Client: The target is a TIGR04255 family protein from Chloroflexota.

Target sequence: MQQAVKHYSRAPITEAILDLKVILPDNFPIEKFLEIHARIRDRFPTSEPIHVGSFAIQAGPEIQVDASRQHSGFLFRSKDGLRIFQATLQGFTFNRLAPYNSWEEFSDDARNLWEIYKDICKPTFVTRAAVRYINRIDIPVEGPIKLQDYLKTAPEIASGLSQKNLSSFFMQLQIPQEDLNCMLVINETLALPPSPGFISIIFDIDLFRQQAWQSDDEDIWRFLTQLRERKNQVFRESITEKTEELIK

Starting binder: SKELEREAEELMREMEEAHRKGAGPGSDELLMAFVERFVSLVRRVYGIEEFIIEVEEPIVVKPGENDFQFLLTILLFILSQLLEVIRRMN

The two are predicted to dock like this:
Amino acid sequence: MQQAVKHYSRAPITEAILDLKVILPDNFPIEKFLEIHARIRDRFPTSEPIHVGSFAIQAGPEIQVDASRQHSGFLFRSKDGLRIFQATLQGFTFNRLAPYNSWEEFSDDARNLWEIYKDICKPTFVTRAAVRYINRIDIPVEGPIKLQDYLKTAPEIASGLSQKNLSSFFMQLQIPQEDLNCMLVINETLALPPSPGFISIIFDIDLFRQQAWQSDDEDIWRFLTQLRERKNQVFRESITEKTEELIK
Amino acid sequence: SKELEREAEELMREMEEAHRKGAGPGSDELLMAFVERFVSLVRRVYGIEEFIIEVEEPIVVKPGENDFQFLLTILLFILSQLLEVIRRMN
């Protein structure tokens, strides 16, 4: 039985991310990423190089520092700065910053850009497919709050302690999704509030599978749609009625 | 302690300013001085003498950014994590 679909008019998504890891052909010339930019410059005028940096400090009788960097690709940014496309040796990432409108818009944007990445880079395989949704919930407060009033899964401090008011927390849950053969990672933490009188909670839902696919396999996109549906279920089941009132 | 927090914050500000200025004469020596101060903070925070830190991170490179600025970016990242630890201790 399918669950009822809810739409929140003030959806708390601050960032949506679609990520495909790849294996590129041997000796892939990184200059080919500039051909991607040439095709999308009218939509994504900003281009910035991405490097993978390695840094090692050995602290002993003497201090030794080893550092290196390797150019890995480019970040392309839309005119309004709300859409980000990362094309790298490791793969393809598409980010949408708030406001997030719909899966259809987000996934169509991502797939259009993926077809360009695929045409130019000709990845041999896709090795990981993921969606990640970062939610920010701003709670107006006039004193101590119970996190459990807003999120069903939240840290609890032992009931016998007299001083239980958190100033900070980070909680990560790694929950295998056996029916989808994927991993769910939930991160929850406090964030800097928008103004005095608020507490802000980050509720970060990351869903992924590591598997080999041919890069043109339609199953990749069916699977990403399933991940988005699971994300909605996770979000709906994780929030309370109090939180629903804040975002409806 | 609050002394450690102030030292880490001052180191962070100095590294941020050096990042803005970019490479110049004495940049290698300045980088090593920053690393030595960072190592001193780690030693005092954890009560250890010998350790190894290895970091591998994807970093967006700004136009015109040189190796010195790149290395400072990574060091600032590590220092920010140490500062969070120090703040929790206080």

Consultant: Every structure and effect on binding here is a computed prediction, not a measurement.

Client: What does E57M/P58L/N66D do to the binder?

Consultant: Computed binding goes up sharply, and this variant becomes the incumbent. On the binder's strand, M57 keeps the backbone hydrogen bond to target G53, while L58 rests against target I50 and V52, which proline only grazed. Loop residue 66 still just brushes target R69, and binder L71 loses target A67. With the mutations made together, none can take the credit alone.

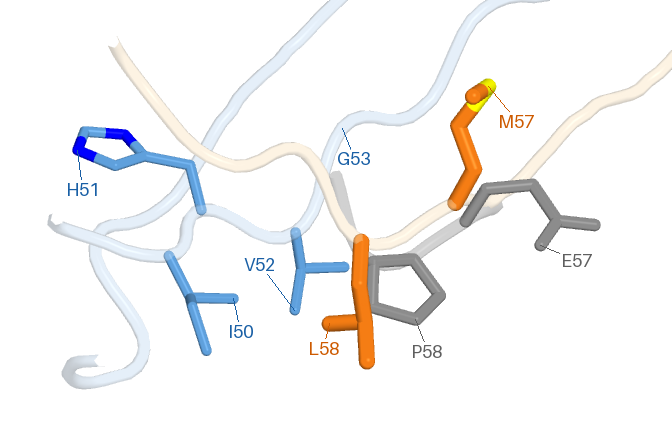
P58L and E57M beside target I50, H51, V52 and G53, with old side chains gray, new ones orange and target residues blue. Only one of the repeated predictions is pictured each time, with dashes for its possible hydrogen bonds; the description keeps to bonds found in a majority of the models.

Client: How about V61Q/F70E/I74T?

Consultant: It ranks far lower. Q61 keeps the loop's backbone bond to target P49. In the third helix, E70 trades the ring's packing against target H51, G53 and R69 for a salt bridge to R69, and T74 touches target F55 but no longer G53. Lost hydrophobic packing is a plausible cause.

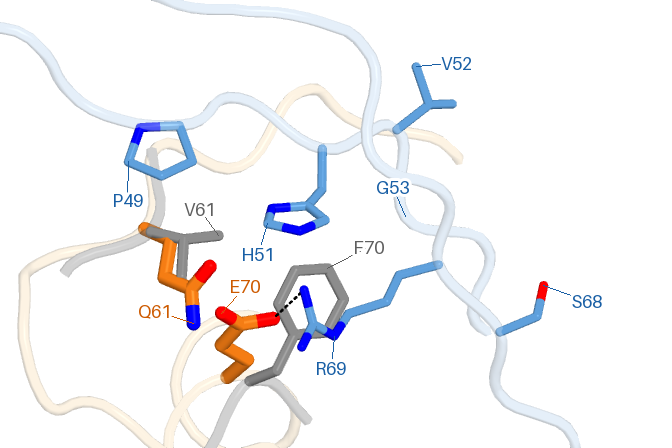
V61Q and F70E with target P49, H51, G53 and R69.

Client: And V35L/E36M/D67G?

Consultant: That is a poorer predicted binder. In the second helix, L35 keeps target V65 but loses I57, while M36 lies against target I63 as glutamate did. G67 gives up a salt bridge to target R69, and glycine may also loosen the third helix. Binder M32 and F70 lose target V65 and H51 respectively, so several losses could contribute.

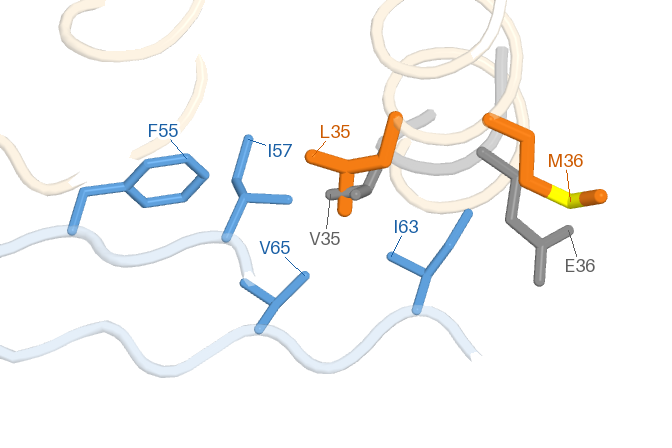
V35L and E36M near target F55, I57, I63 and V65.

Client: What happens with L71F alone?

Consultant: It is predicted to bind more tightly and is carried forward. Leucine at this third-helix position touched only target F55, whereas phenylalanine also reaches A67, S68 and R69. Binder V35 gains target F55 too. The broad ring probably covers surface that leucine left open.

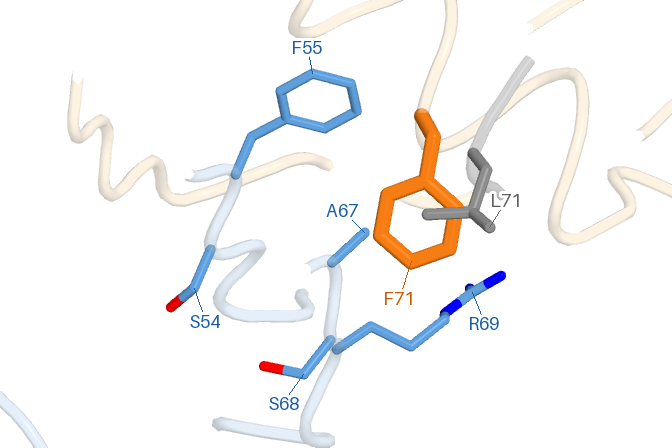
L71F with target F55, A67, S68 and R69.

Client: What about its neighbour, with F70D?

Consultant: Computed binding drops steeply. Aspartate touches target R69 and forms a salt bridge with it, but the ring's contacts with target H51 and G53 disappear. New packing by binder L31 on target F55 and binder D67 on target R69 does not compensate. This isolated mutation suggests that a charge pair cannot replace the ring's coverage.

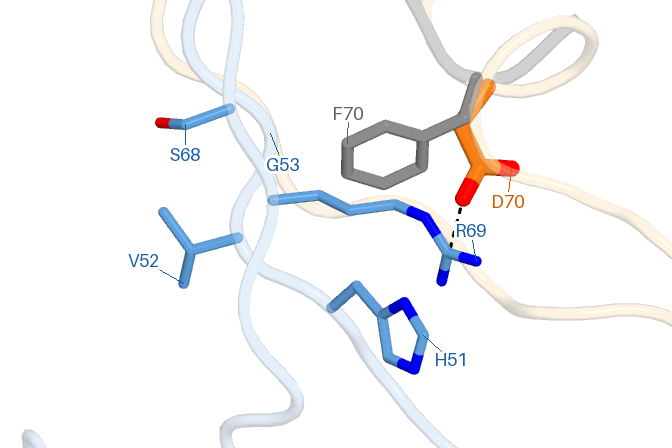
F70D beside target H51, G53 and R69.

Client: How does E50F/V60W/E84F fare?

Consultant: It comes out far behind in the prediction. In the binder's loop, F50 adds target P61 to the existing G60 contact. On the strand, W60 leaves target E48 for I50 and L75, while position 84 has no stable partner either way. These contacts do not explain so large a fall.

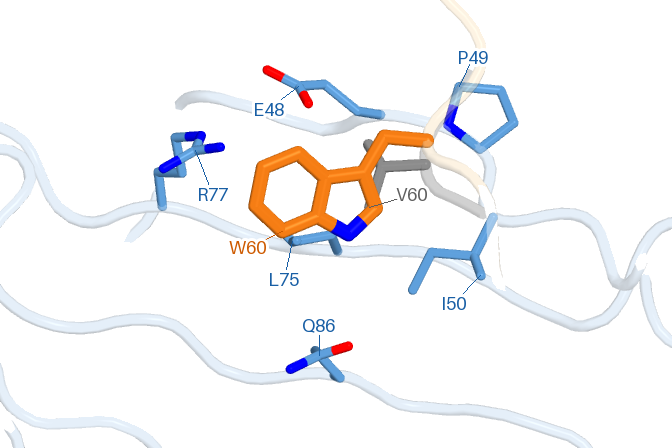
V60W among target E48, P49, I50 and L75.

Client: What does I53M do?

Consultant: The ranking hardly moves, so the incumbent stays. This strand residue bonds to target I57 through its backbone, which methionine can do just as well. Neighbouring binder I52 loses target Q58 at no evident cost.

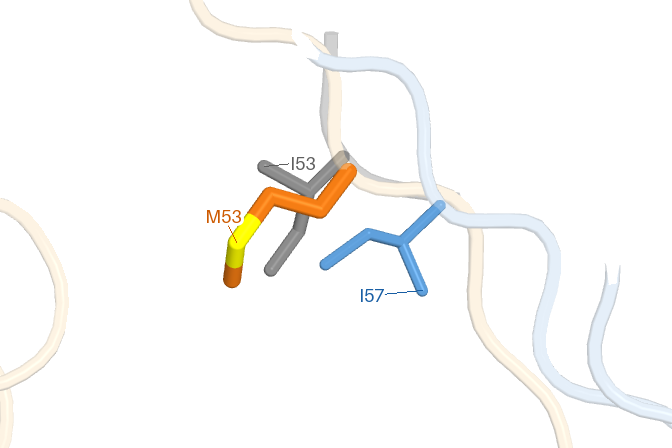
I53M next to target I57.

Client: And E84R?

Consultant: Computed binding is essentially unchanged, and E84 stays. Neither side chain makes lasting contact with the target from this part of the third helix, which probably explains why reversing the charge matters so little.

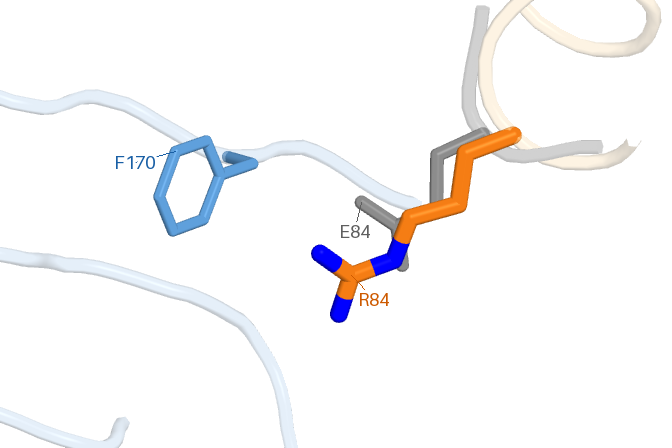
E84R shown with target F170.

Client: Where does E50I/E56Q/F70E land?

Consultant: Far lower in the ranking. In the incumbent, binder E50 touches target G60, binder E56 touches target V52, and binder F70 covers target H51, G53 and R69. The variant cannot be placed reliably, so its contacts are unknown. Given F70D, losing the ring is a reasonable suspect.

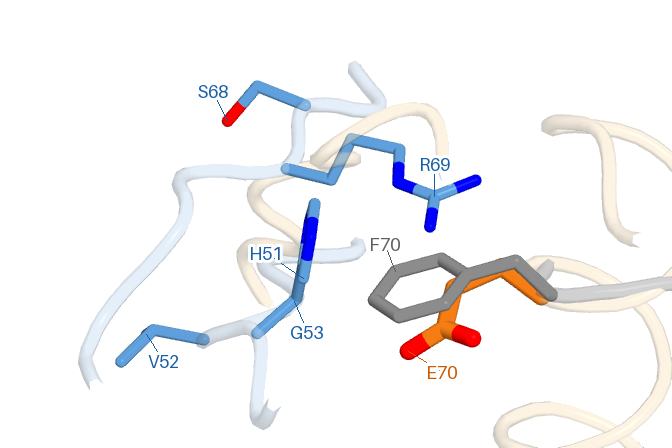
F70E laid onto the incumbent's pose, with target H51, G53 and R69.

Client: What about E56W/M57T/F70D?

Consultant: It is predicted to bind much more weakly. The strand mutations alter residues that faced target V52 and G53, but the modelled complex is too uncertain to show what they do now. F70D is damaging by itself, so this says little about W56 or T57.

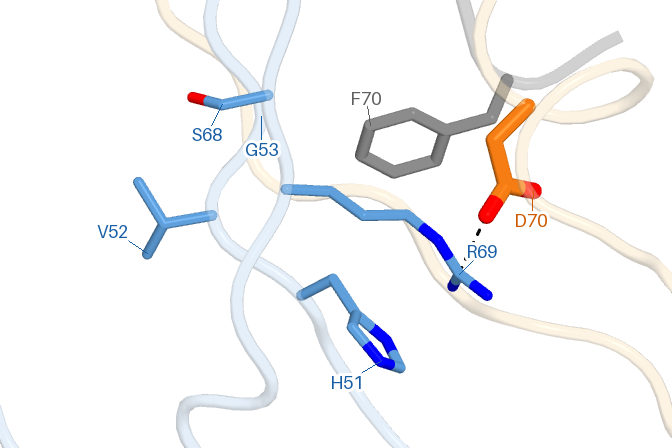
F70D with target H51, V52, G53, S68 and R69.

Client: How does F51V/I74Y/R88K compare?

Consultant: It is a far poorer predicted binder, with no trustworthy placement on the target. In the incumbent, F51 both packs against and backbone-bonds to target A59, I74 sits on target G53 and F55, and R88 has no steady partner. Valine might remove useful packing, or tyrosine might crowd a close fit, but the effects cannot be separated.

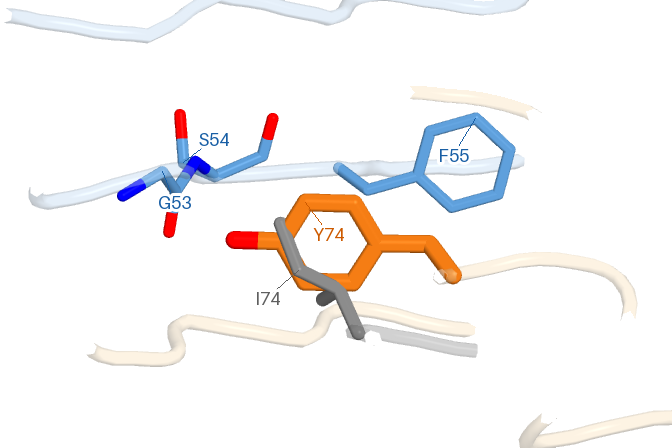
I74Y near target G53, S54 and F55.

Client: And M57L on its own?

Consultant: It ranks about level, and M57 is retained. The backbone bond to target G53 persists, and binder E56 gains a hydrogen bond to target S54 without clear benefit. Either nonpolar side chain seems to suit this strand position.

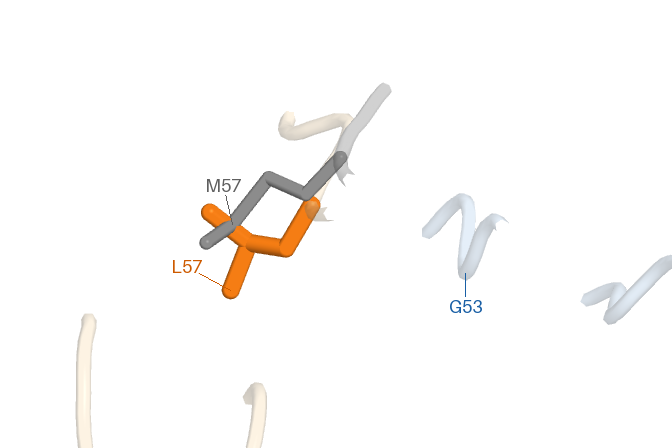
M57L beside target G53.

Client: What comes of V39I?

Consultant: Predicted binding holds steady, so the incumbent stands. The extra methyl group on the second helix extends contact from target A59 and I63 to I57 as well, while binder V35 loses target V65. The gain and loss may cancel.

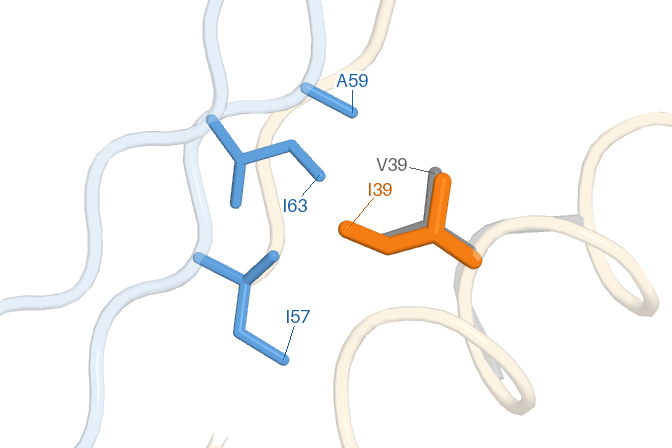
V39I with target I57, A59 and I63.

Client: How about F51Q/V55A/E84L?

Consultant: Computed binding goes down a long way, and no dependable arrangement emerges. Binder F51 and V55 normally pair with the backbones of target A59 and F55. Glutamine removes an aromatic ring and alanine favors strands less than valine, so that pairing may suffer. Position 84 seems a less likely cause, having tolerated arginine.

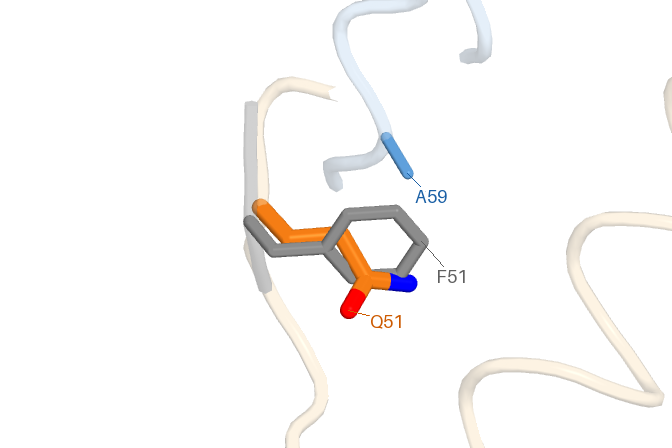
F51Q next to target A59.

Client: What does F38D do?

Consultant: It comes out roughly even in the prediction and is not kept. The second-helix phenylalanine leaned on target I57, whereas aspartate makes no persistent contact. Binder L75 meanwhile gains target F55, which may offset the loss. The same substitution is costly at position 70, so an interface ring's importance seems to depend on where it sits.

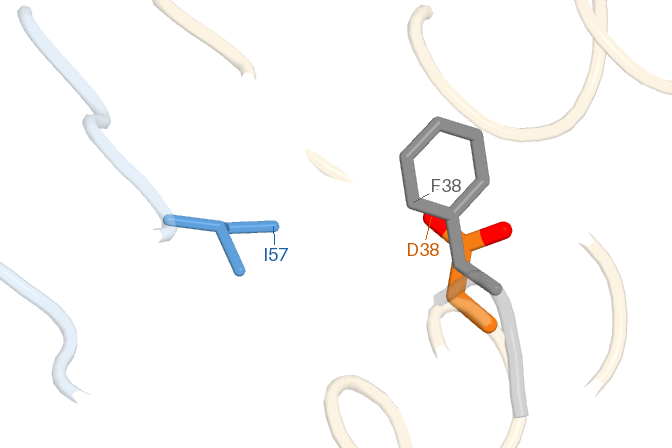
F38D beside target I57.

Client: And L58P, restoring the starting residue?

Consultant: It ranks higher and becomes the incumbent. Leucine lay against target I50 and V52, while proline only skims those residues and H51, so contacts do not explain the gain. Proline may hold the strand in a suitable shape. This suggests that the earlier rise with E57M/P58L/N66D came from E57M, N66D or both.

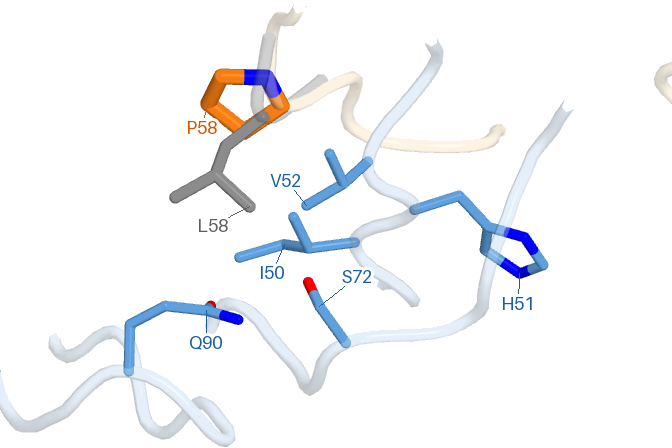
L58P near target I50, H51 and V52.

Client: What is the result for V60F/V61Y/F71S?

Consultant: That variant falls well behind in the prediction, by a large margin. F60 moves from target E48 to I50 and L75, and Y61 keeps its backbone bond while adding packing against target P49. S71 touches target F55 but gives up the ring's contacts with A67, S68 and R69. Binder F70 and I74 also lose target H51 and G53 respectively, despite small gains nearby. Disrupted third-helix packing may be responsible, though both variants with an aromatic residue at 60 fare badly.

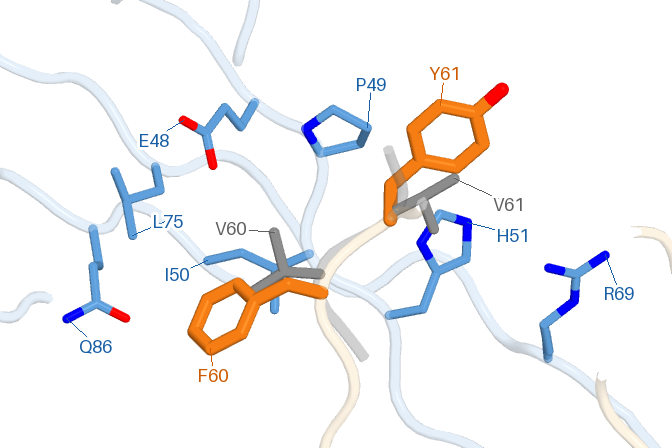
V61Y and V60F among target E48, P49, I50, H51 and L75.

Client: Which design ranks highest overall?

Consultant: The one carrying E57M/N66D/L71F, with the original P58. It is a far better predicted binder than the start, and its modelled interface is confident.

Final sequence: SKELEREAEELMREMEEAHRKGAGPGSDELLMAFVERFVSLVRRVYGIEEFIIEVEMPIVVKPGEDDFQFFLTILLFILSQLLEVIRRMN

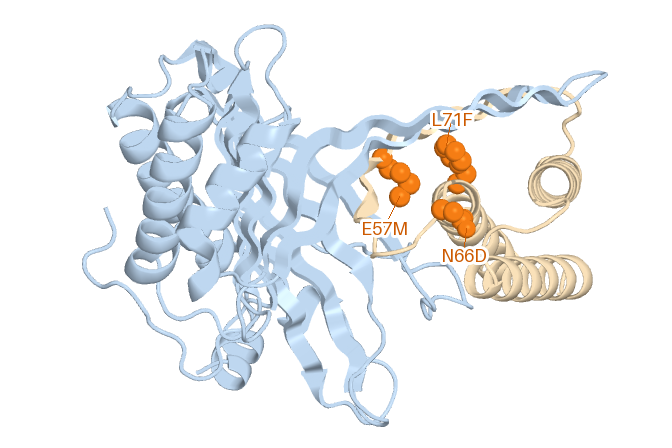
The whole final complex, with the target pale blue, the binder pale orange and side chains that differ from the start as orange spheres.

Client: So what does this target want from a binder?

Consultant: The predictions favor a strand paired along the target's backbone, with binder positions 51, 53, 55, 57, 59 and 61 bonding to target A59, I57, F55, G53, H51 and P49. Methionine at 53 and leucine at 57 are tolerated, and proline is preferred to leucine at 58. M57 and D66 are best kept together, since their contributions are not separated.

Beside the strand, the predictions favor aromatic packing from the third helix: binder F70 over target H51, G53 and R69, and binder F71 over target A67, S68 and R69. Single mutations support both. Binder I74 adds nonpolar contact with target G53 and F55, and binder D67 forms a salt bridge with target R69. On the second helix, V35 and V39 cover the hydrophobic patch around target I57, I63 and V65, while binder positions 38 and 84 appear more forgiving.

The clearest thing to avoid is an acidic residue at binder position 70, even when it pairs with target R69. Aromatics at 60, glycine at 67, serine at 71 and replacements for binder F51, V55 or I74 also accompany weaker predicted binding, though that evidence comes only from combined mutations.